Side-chain replacements in a minibinder directed at the spore protein YabP

The starting design is an 87-residue minibinder, built from four helices and a C-terminal loop, that sits against the strands of the spore protein YabP from Clostridia. All structures here are computed, and every statement about binding is a prediction drawn from them, not a measurement.

Target sequence: MEEKRSSKHRLVLNDREILEINGVLNVDKFTDEDIVVSTERGTLNVKGEKMHMKQLNLDEGVIVVEGYVKTISYTEEIPAAEKGKGFLNRLFR

Starting binder sequence: SYERDVEEYARGLRTMKLLPEITVEQARAAYDFLAENIEEFRDMILKQAAARLKKEFPQYSRDTAAMFVLAYFAGAGLRLKPAKPGQ

The two are predicted to dock like this:
């Protein structure tokens, strides 16, 4: 029996007030205005107002945030050795 | 001041729905331990930090210990070590 590839990271946002995040590797920062989460697909940044941790499950890698969500963005991590060599060589030659 | 910082820490913990009933004295115990050992905790990801705190405060679940850690770092203006896939 063939199954579809499962997601390693998923967001569910209801009314910009309830944000469920799975695939959580680490909660790097959590304040009422600024949340930083390490995920299977990169670093997740959430900005909002009056945000609180509604649920936390470290074993399942799930958090649920309640509050007003303003922005959601990802930061890509690029190995410095590979990108730095190409860019710096062009810059300093 | 110390007393204001402990009271703010306790308030922060109570706003998390998992810890609405924590007393100032329970918060103080966790605050003091984290403050005394902060350099150790700064080298950890949240799961490691929660497990470490749970060894000192075994009455709390690991998820509850994680909330203690997150509230402390937020109040201190600190950020936990990020994790990469495979950690």
């Amino acid at each position: 029996m063939e199954e579809k590839r499962s997601s390693k990271h998923r967001l569910v946002l209801n009314d910009r007030e309830i944000l469920e995040i799975n695939g959580v590797l680490n909660v790097d920062k959590f304040t009422d205005e600024d949340i930083v989460v390490s995920t299977e697909r990169g670093t997740l940044n959430v900005k909002g107002e009056k945000m609180h941790m509604k649920q936390l499950n470290l074993d399942e890698g799930v958090i649920v945030v309640e509050g007003y969500v303003k922005t959601i963005s990802y930061t890509e991590e690029i190995p410095a050795a590979e990108k730095g060599k190409g860019f710096l060589n062009r810059l300093f030659r | 001041s110390y007393e204001r910082d402990v009271e703010e820490y306790a308030r922060g913990l109570r706003t998390m729905k998992l810890l609405p009933e924590i007393t100032v004295e329970q918060a103080r115990a966790a605050y003091d331990f984290l403050a005394e050992n902060i350099e150790e905790f700064r080298d950890m990801i949240l799961k490691q930090a929660a497990a470490r705190l749970k060894k000192e405060f075994p009455q709390y679940s690991r998820d509850t210990a994680a909330m203690f850690v997150l509230a402390y770092f937020a109040g201190a203006g600190l950020r936990l070590k990020p994790a990469k896939p495979g950690q």

Binder helices 3 and 4 cover a hydrophobic patch: L46, K47, R62, D63, M67 and L70 together lie over target V27, L56 and L58. Binder L46 and D63 also form hydrogen bonds to target N26 and L58, respectively, and binder R62 pairs with target D59. The C-terminal loop follows the target strand from L25 to D28, with binder L80 and K81 bonding through their backbones and A83 and P85 resting near target L25. Binder R79 forms a salt bridge with target D28, as binder K17 does with target E66. Each mutant is made from, and compared with, the current lead, initially this design. All replacements are in the binder.

(1) A30V+I45T+F68L+R79E is expected to reduce affinity. In the C-terminal loop, R79 gives up its salt bridge with target D28 and its contact with target V36, and the glutamate lies against target K29 instead. Positions 30 and 68 stay away from the target, and 45 only grazes target N26. The exchange at 79 is the most visible change, but any of the replacements could be responsible.

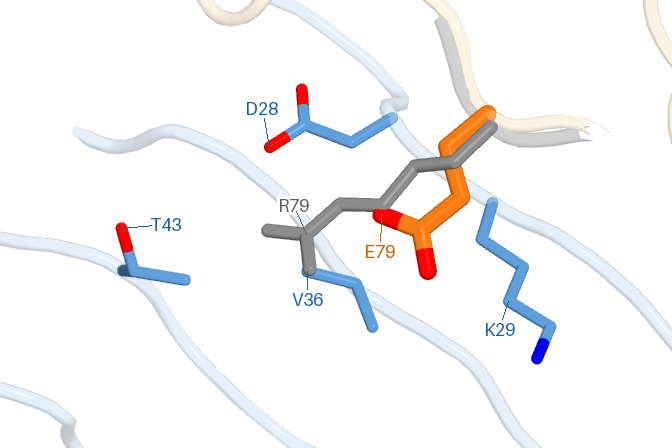
R79E beside target D28, K29, V36 and T43, with the old side chain gray, the new one orange and target residues blue. Here and below, any dashes link polar atoms that lie close in one sampled model; the text follows the consensus of the predictions, so the two can differ.

(2) With L18K+I45V+R62K+K81W, predicted binding is much weaker. The mutant has no reliable placement on the target, so its contacts cannot be read. Lysine keeps the charge at 62 in helix 4 but may not reproduce the way arginine spans target L58 and D59. The bulky tryptophan may also disturb the loop where K81 bonds to target N26.

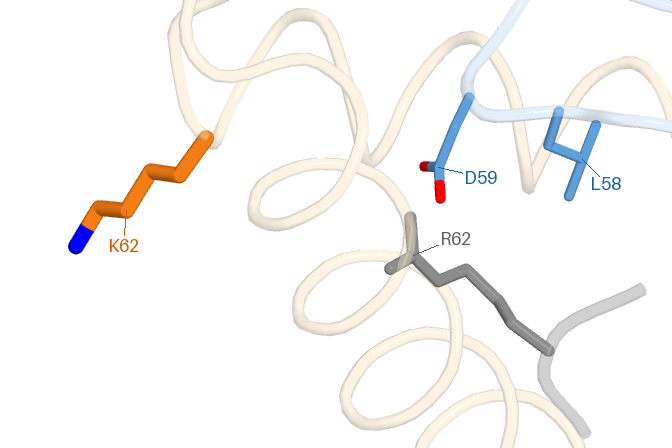
R62K near target L58 and D59, with the mutant overlaid on the earlier pose.

(3) F68L leaves predicted binding essentially unchanged. Neither side chain at this helix 4 position makes lasting contact with the target. The smaller hydrophobic residue seems tolerated and is an unlikely sole cause of the loss in mutant 1. The starting design remains the lead.

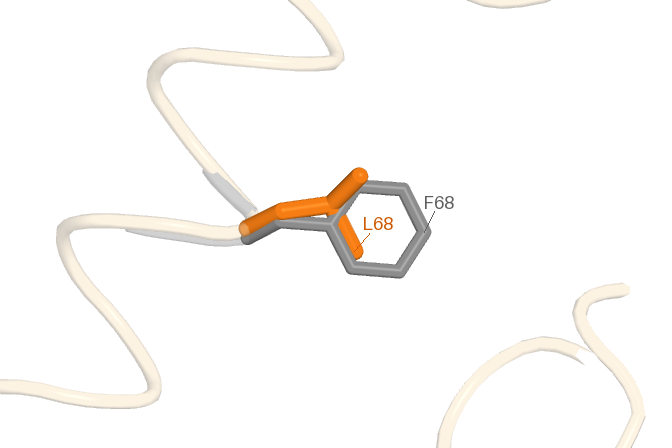
F68L, with no target residue near enough to draw.

(4) A10L+K17N+R79E is predicted to boost binding and becomes the current lead. Residue 17 trades its salt bridge with target E66 for a light touch on target M53, while binder T15 gains a backbone-to-backbone hydrogen bond with M53. E79 again meets the oppositely charged target K29, L10 stays off the interface, and binder P85 loses its packing against target E40. Since R79E also occurs in mutant 1, the new attachment of helix 1 is an attractive explanation, although no replacement is isolated.

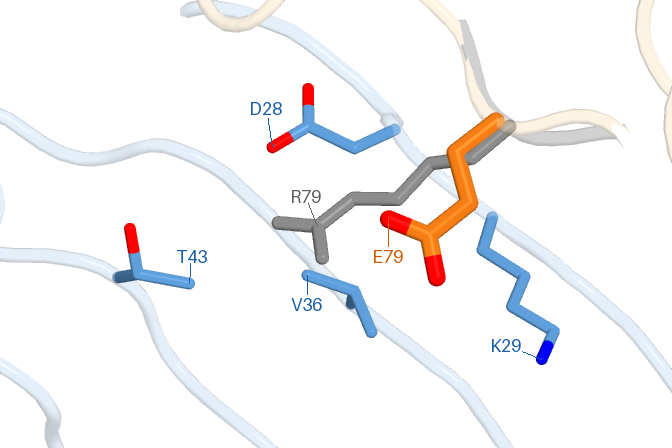
R79E with target D28, K29, V36 and T43.

(5) R14I+L70I+K81P+A83S is expected to reduce affinity sharply, and no dependable complex emerges. In the lead, L70 covers target V27, K81 bonds to target N26, and A83 nestles against target L25 and N26. Proline lacks a backbone NH and restricts the loop, while isoleucine branches closer to the helix backbone than leucine does. Either could spoil the fit, as could the other replacements.

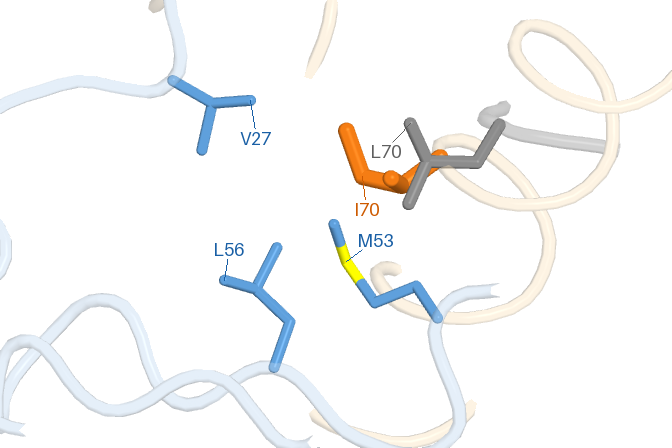
L70I among target V27, M53 and L56.

(6) For M67I+E79D+Q87E, predicted binding is weaker. M67 in helix 4 reaches both target M53 and L56, whereas isoleucine reaches only M53. The shorter aspartate at 79 no longer meets target K29, and residue 87 remains free. Nearby, binder L80 loses its packing against target D28, and binder K81 its bond to target N26. Side-chain reach may therefore matter at 67 and 79.

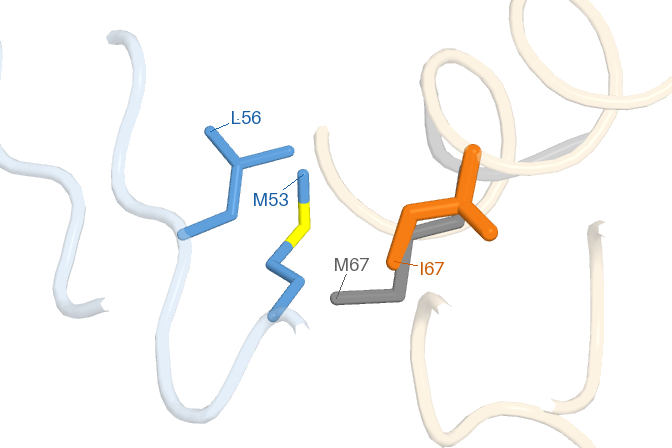
M67I beside target M53 and L56.

(7) T15V is predicted to diminish binding greatly. Threonine in helix 1 lies against target H52 and shares a backbone hydrogen bond with target M53. Valine loses both and touches target D32 instead, and a new bond from binder K47 to the backbone of target L58 does not appear to compensate. The two side chains have similar shapes, and the lost bond belongs to the backbone, so the effect is probably on how the helix is seated in this particular design.

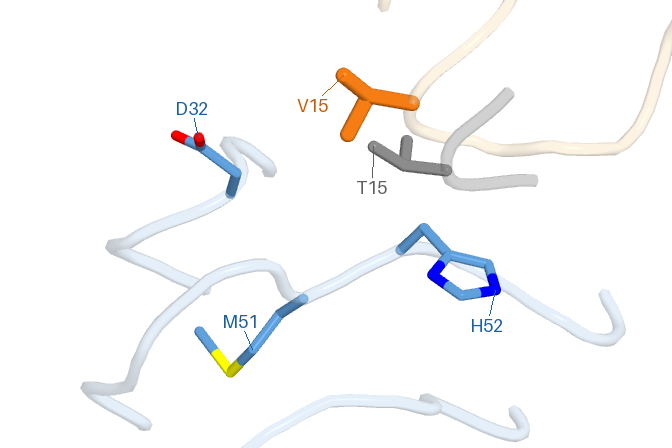
T15V with target D32, M51 and H52.

(8) R62M+M67E+P82L gives far weaker predicted binding, with no trustworthy bound structure. Methionine at 62 cannot form the salt bridge with target D59, and glutamate at 67 would bring a charge against the hydrophobic target M53 and L56. Both are plausible liabilities, and removing P82 may also loosen the C-terminal loop.

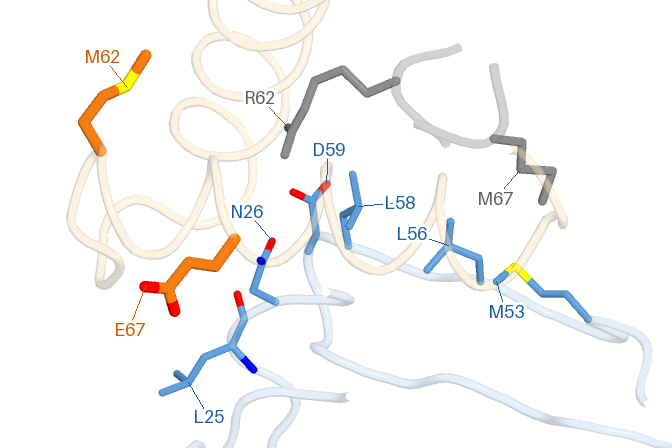
M67E and R62M overlaid on the earlier pose, near target L25, N26, M53, L56, L58 and D59.

(9) R28E+R62T+D63N is expected to reduce affinity severely. Its position on the target is uncertain. Binder R28 has no regular target contact, but in the lead R62 pairs with target D59, and D63 lies against target L56 while bonding to the backbone of L58. Removing these neighboring charges may undermine the hold of helix 4.

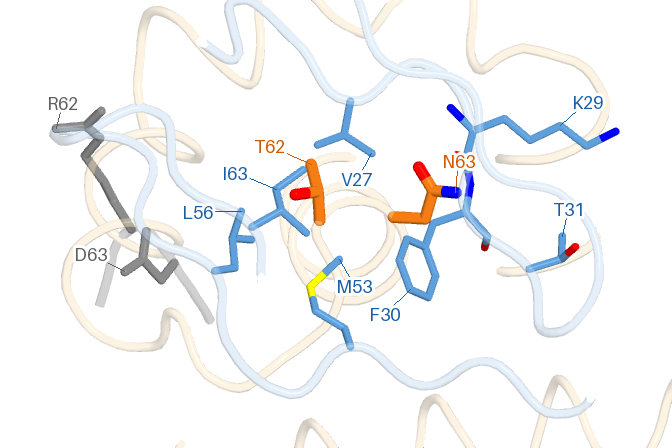
D63N and R62T overlaid on the earlier pose, with target V27, K29, F30, T31, M53, L56 and I63.

(10) Y31F is predicted to diminish binding markedly, leaving no well-defined complex. Binder Y31, in helix 2, makes no persistent contact with the target, so the interface does not explain the result. The missing hydroxyl might normally support the binder's own structure, but that is conjecture.

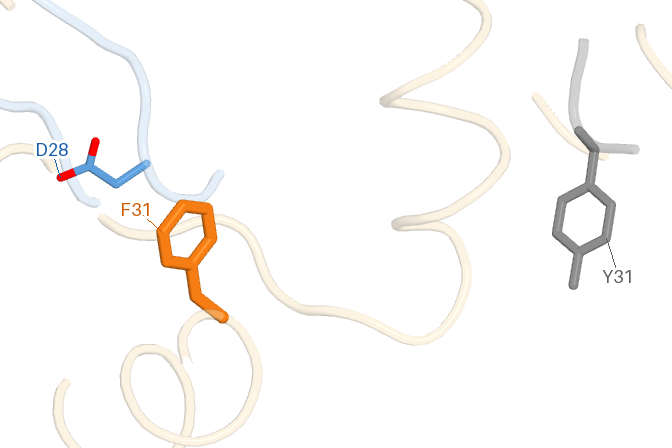
Y31F overlaid on the earlier pose, with target D28.

(11) With R4E, predicted binding is much weaker. This charge reversal lies early in helix 1, where neither residue engages the target. The contacts offer no explanation.

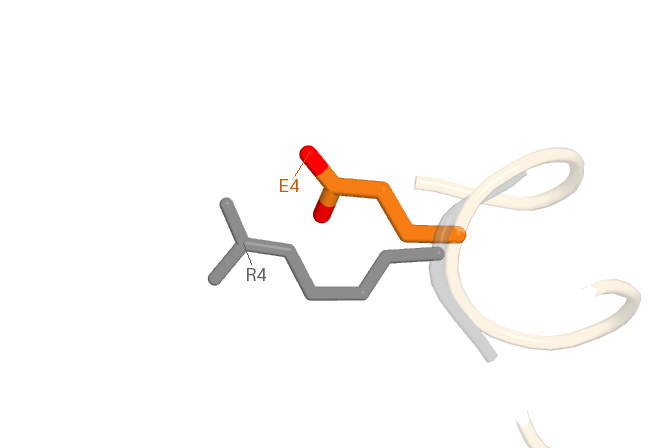
R4E, with no target residue within drawing range.

(12) I45V+A50D+D63E+A66V is expected to reduce affinity substantially, and the model cannot place it with confidence. In the lead, binder A50, D63 and A66 all border target L58. The replacements put a charge beside that leucine, lengthen the residue bonded to its backbone, and enlarge an alanine that rests on it. Crowding or a polarity mismatch is a reasonable inference.

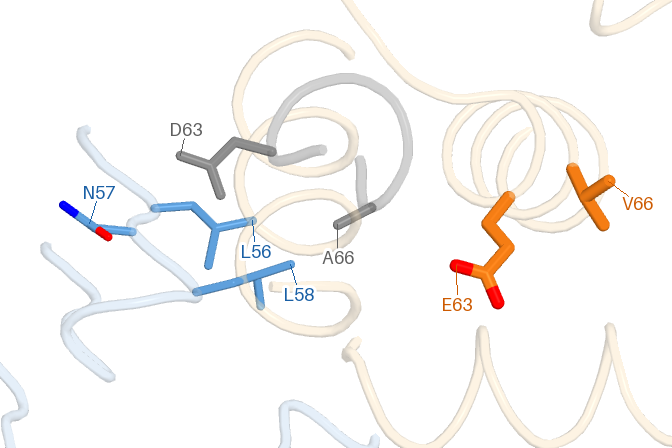
D63E and A66V overlaid on the earlier pose, beside target L56, N57 and L58.

(13) T15E+A83I+P85W is predicted to diminish binding strongly. E15 keeps contact with target H52 but loses the backbone bond to target M53. In the loop, I83 still touches target L25 and N26 but no longer bonds to target S38, and W85 reaches target G42 and E77, forming a hydrogen bond with the latter. The added side-chain contacts apparently fail to offset the lost backbone bonds.

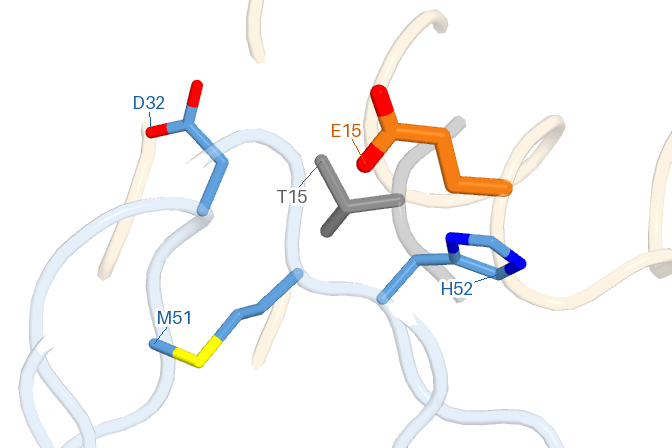
T15E with target D32, M51 and H52.

(14) For M16F+D63F+M67V+A83W, predicted binding is far weaker and no credible arrangement is found. Every replacement alters a contact residue. Rigid rings replace M16, which lies against target F30 and M53, and the compact D63 and A83, while valine shortens the side chain covering target M53 and L56. These sites may lack room for aromatic groups, though the effects cannot be separated.

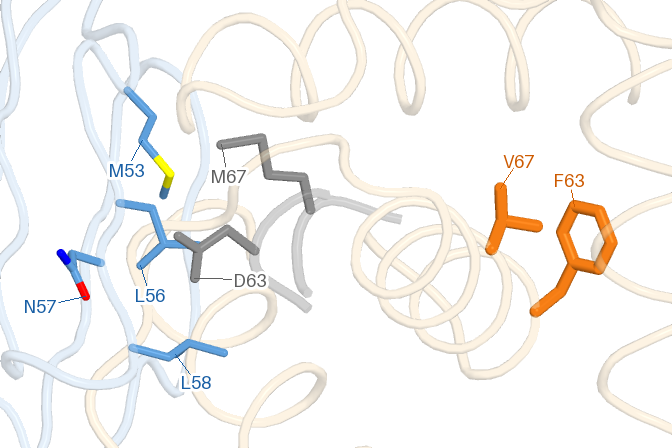
D63F and M67V overlaid on the earlier pose, near target M53, L56, N57 and L58.

(15) L46A+L70T+E79Y+A83V is expected to reduce affinity considerably. Alanine at 46 in helix 3 touches only target N26, giving up the bond to it and the leucine's cover of target V27 and L58. T70 keeps contact with V27, bonds to its backbone and reaches target K29, which Y79 leaves. V83 retains only target L25, and binder L80 and K81 lose their packing against target D28 and bond to N26, respectively. Thinner hydrophobic cover and a looser loop probably outweigh the new bond.

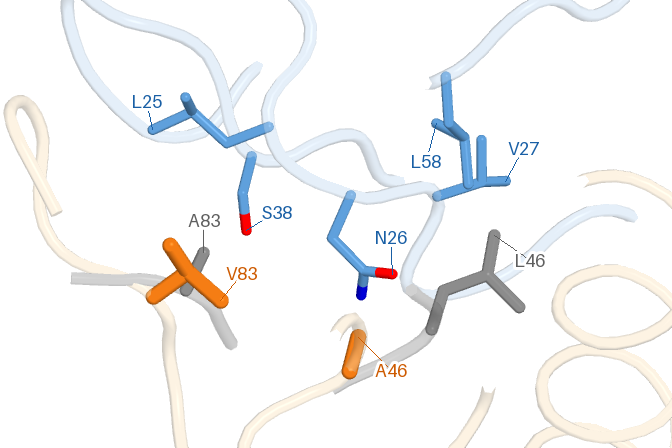
A83V and L46A with target L25, N26, V27, S38 and L58.

(16) R14A is predicted to diminish binding greatly. The arginine in helix 1 only brushes target H52, yet with alanine that contact disappears and the binder shifts on the target. So light a contact hardly explains the loss, and R14 may instead help to position the helix.

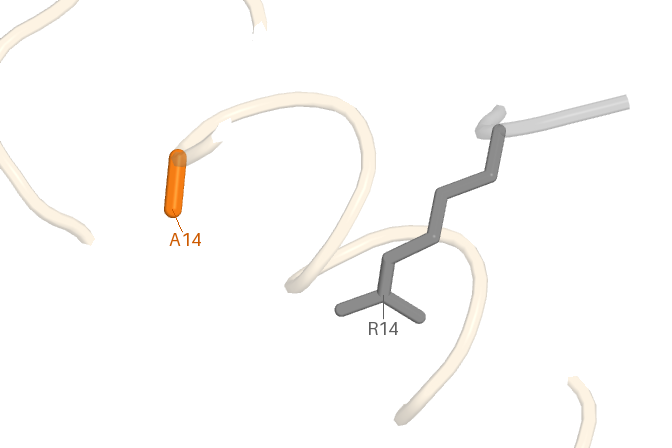
R14A, with the earlier binder overlaid on the new pose and no target residue near enough to draw.

(17) K47H is expected to enhance affinity, and this mutant becomes the current lead. Lysine at this helix 3 position only skims target N26 and L58, whereas histidine settles against L58. Its compact, mostly uncharged ring may suit the leucine surface in this setting. The predicted gain comes even though binder M67 loses contact with target M53.

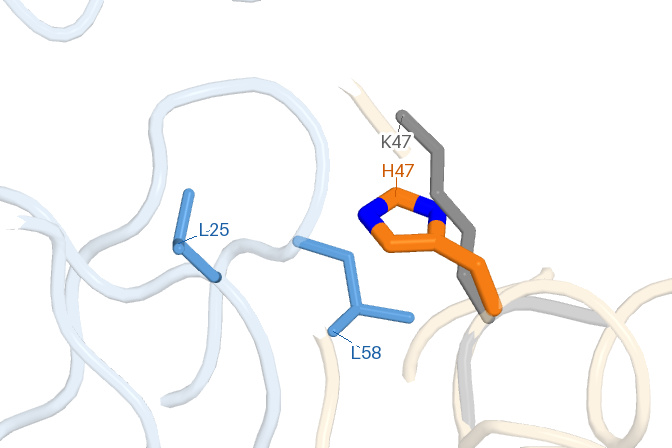
K47H near target L25 and L58, with the earlier binder overlaid on the new pose.

(18) With I45T+D63N+M67K, predicted binding is much weaker. Locally the contacts look richer: N63 bonds to the backbones of target L56 and L58, K67 reaches target M53 as well as L56, binder H47 bonds to the backbone of target L25, and binder T15 meets target D32. T45 still just grazes target N26. However, binder E79 leaves target K29, and binder L80 loses both its backbone bond and its packing with target D28. Release of the loop, and a charge placed on a hydrophobic patch, may account for the result.

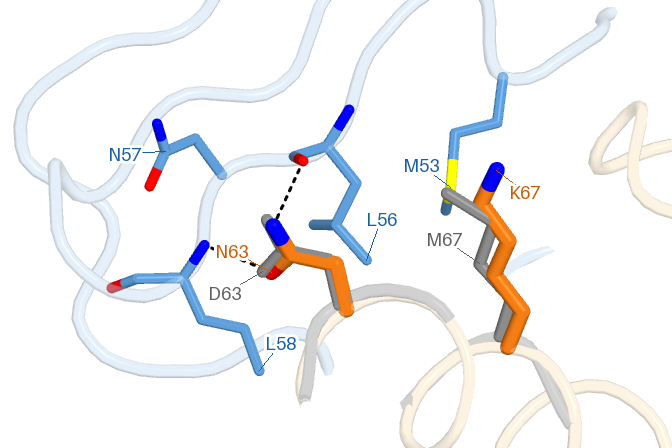
D63N and M67K with target M53, L56, N57 and L58.

(19) R4E+T15V+R42K+H47K is predicted to boost binding and becomes the current lead. V15 keeps the threonine's contacts with target F30 and T31 and its backbone bond to target M53, and adds target D32 and H52. The restored K47 rests on target L58, as histidine did, while binder E4 and K42 stay off the interface. R4E and T15V each greatly weaken predicted binding when made alone in mutant 4, so their effects appear to depend on context. Here valine retains the backbone bond that it loses in mutant 7, but the contacts do not reveal why.

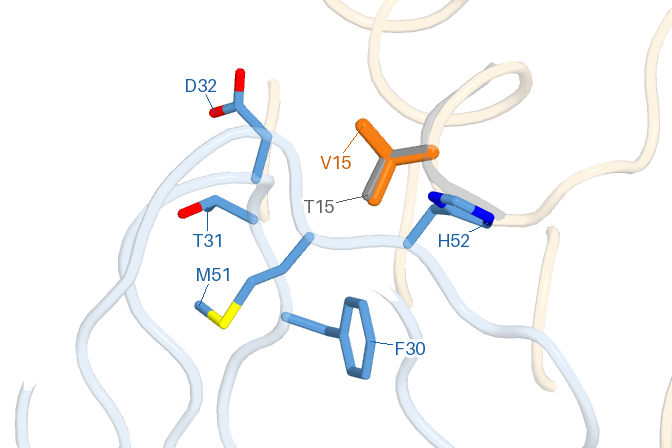
T15V among target F30, T31, D32, M51 and H52.

Mutant 19 is the best design overall, with a confidently modeled interface and far stronger predicted binding than the start. It carries R4E+A10L+T15V+K17N+R42K+R79E, and position 47 is back to its original lysine.

Final binder sequence: SYEEDVEEYLRGLRVMNLLPEITVEQARAAYDFLAENIEEFKDMILKQAAARLKKEFPQYSRDTAAMFVLAYFAGAGLELKPAKPGQ

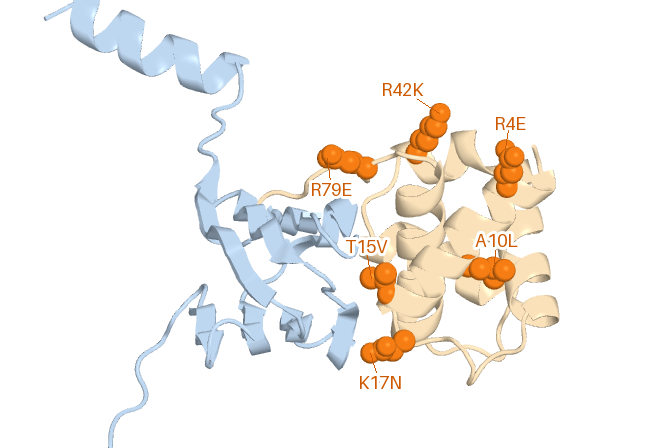
The final complex, with the target pale blue, the binder pale orange and side chains that differ from the start shown as orange spheres.

The predictions favor a binder that holds YabP in three places. The first is the hydrophobic patch of target V27, L56 and L58, covered by binder leucines at 46 and 70, methionine at 67, a small alanine at 66, and histidine or lysine at 47. At its rim, binder R62 pairs with target D59, and binder D63 bonds to the backbone of target L58. The second is the target strand from L25 to K29, which takes backbone hydrogen bonds from binder L80 and K81, with glutamate at 79 reaching target K29 and with alanine at 83 and proline at 85 lying close. The third is the region around target F30 and M53, where binder M16 provides a flexible hydrophobic contact, N17 bonds to the target backbone, and threonine or valine at 15 serves provided its own backbone bond to M53 survives.

The predictions disfavor charges over the hydrophobic patch, shorter side chains at 46, 67 and 70, bulk at 66 or 83, and replacement of R62 or D63, although this evidence comes from combined replacements. Single replacements argue for keeping binder R14 and Y31 despite their little or no target contact. Throughout, new side-chain contacts are a poor predicted trade for the backbone hydrogen bonds that hold helix 1 and the C-terminal loop against the target.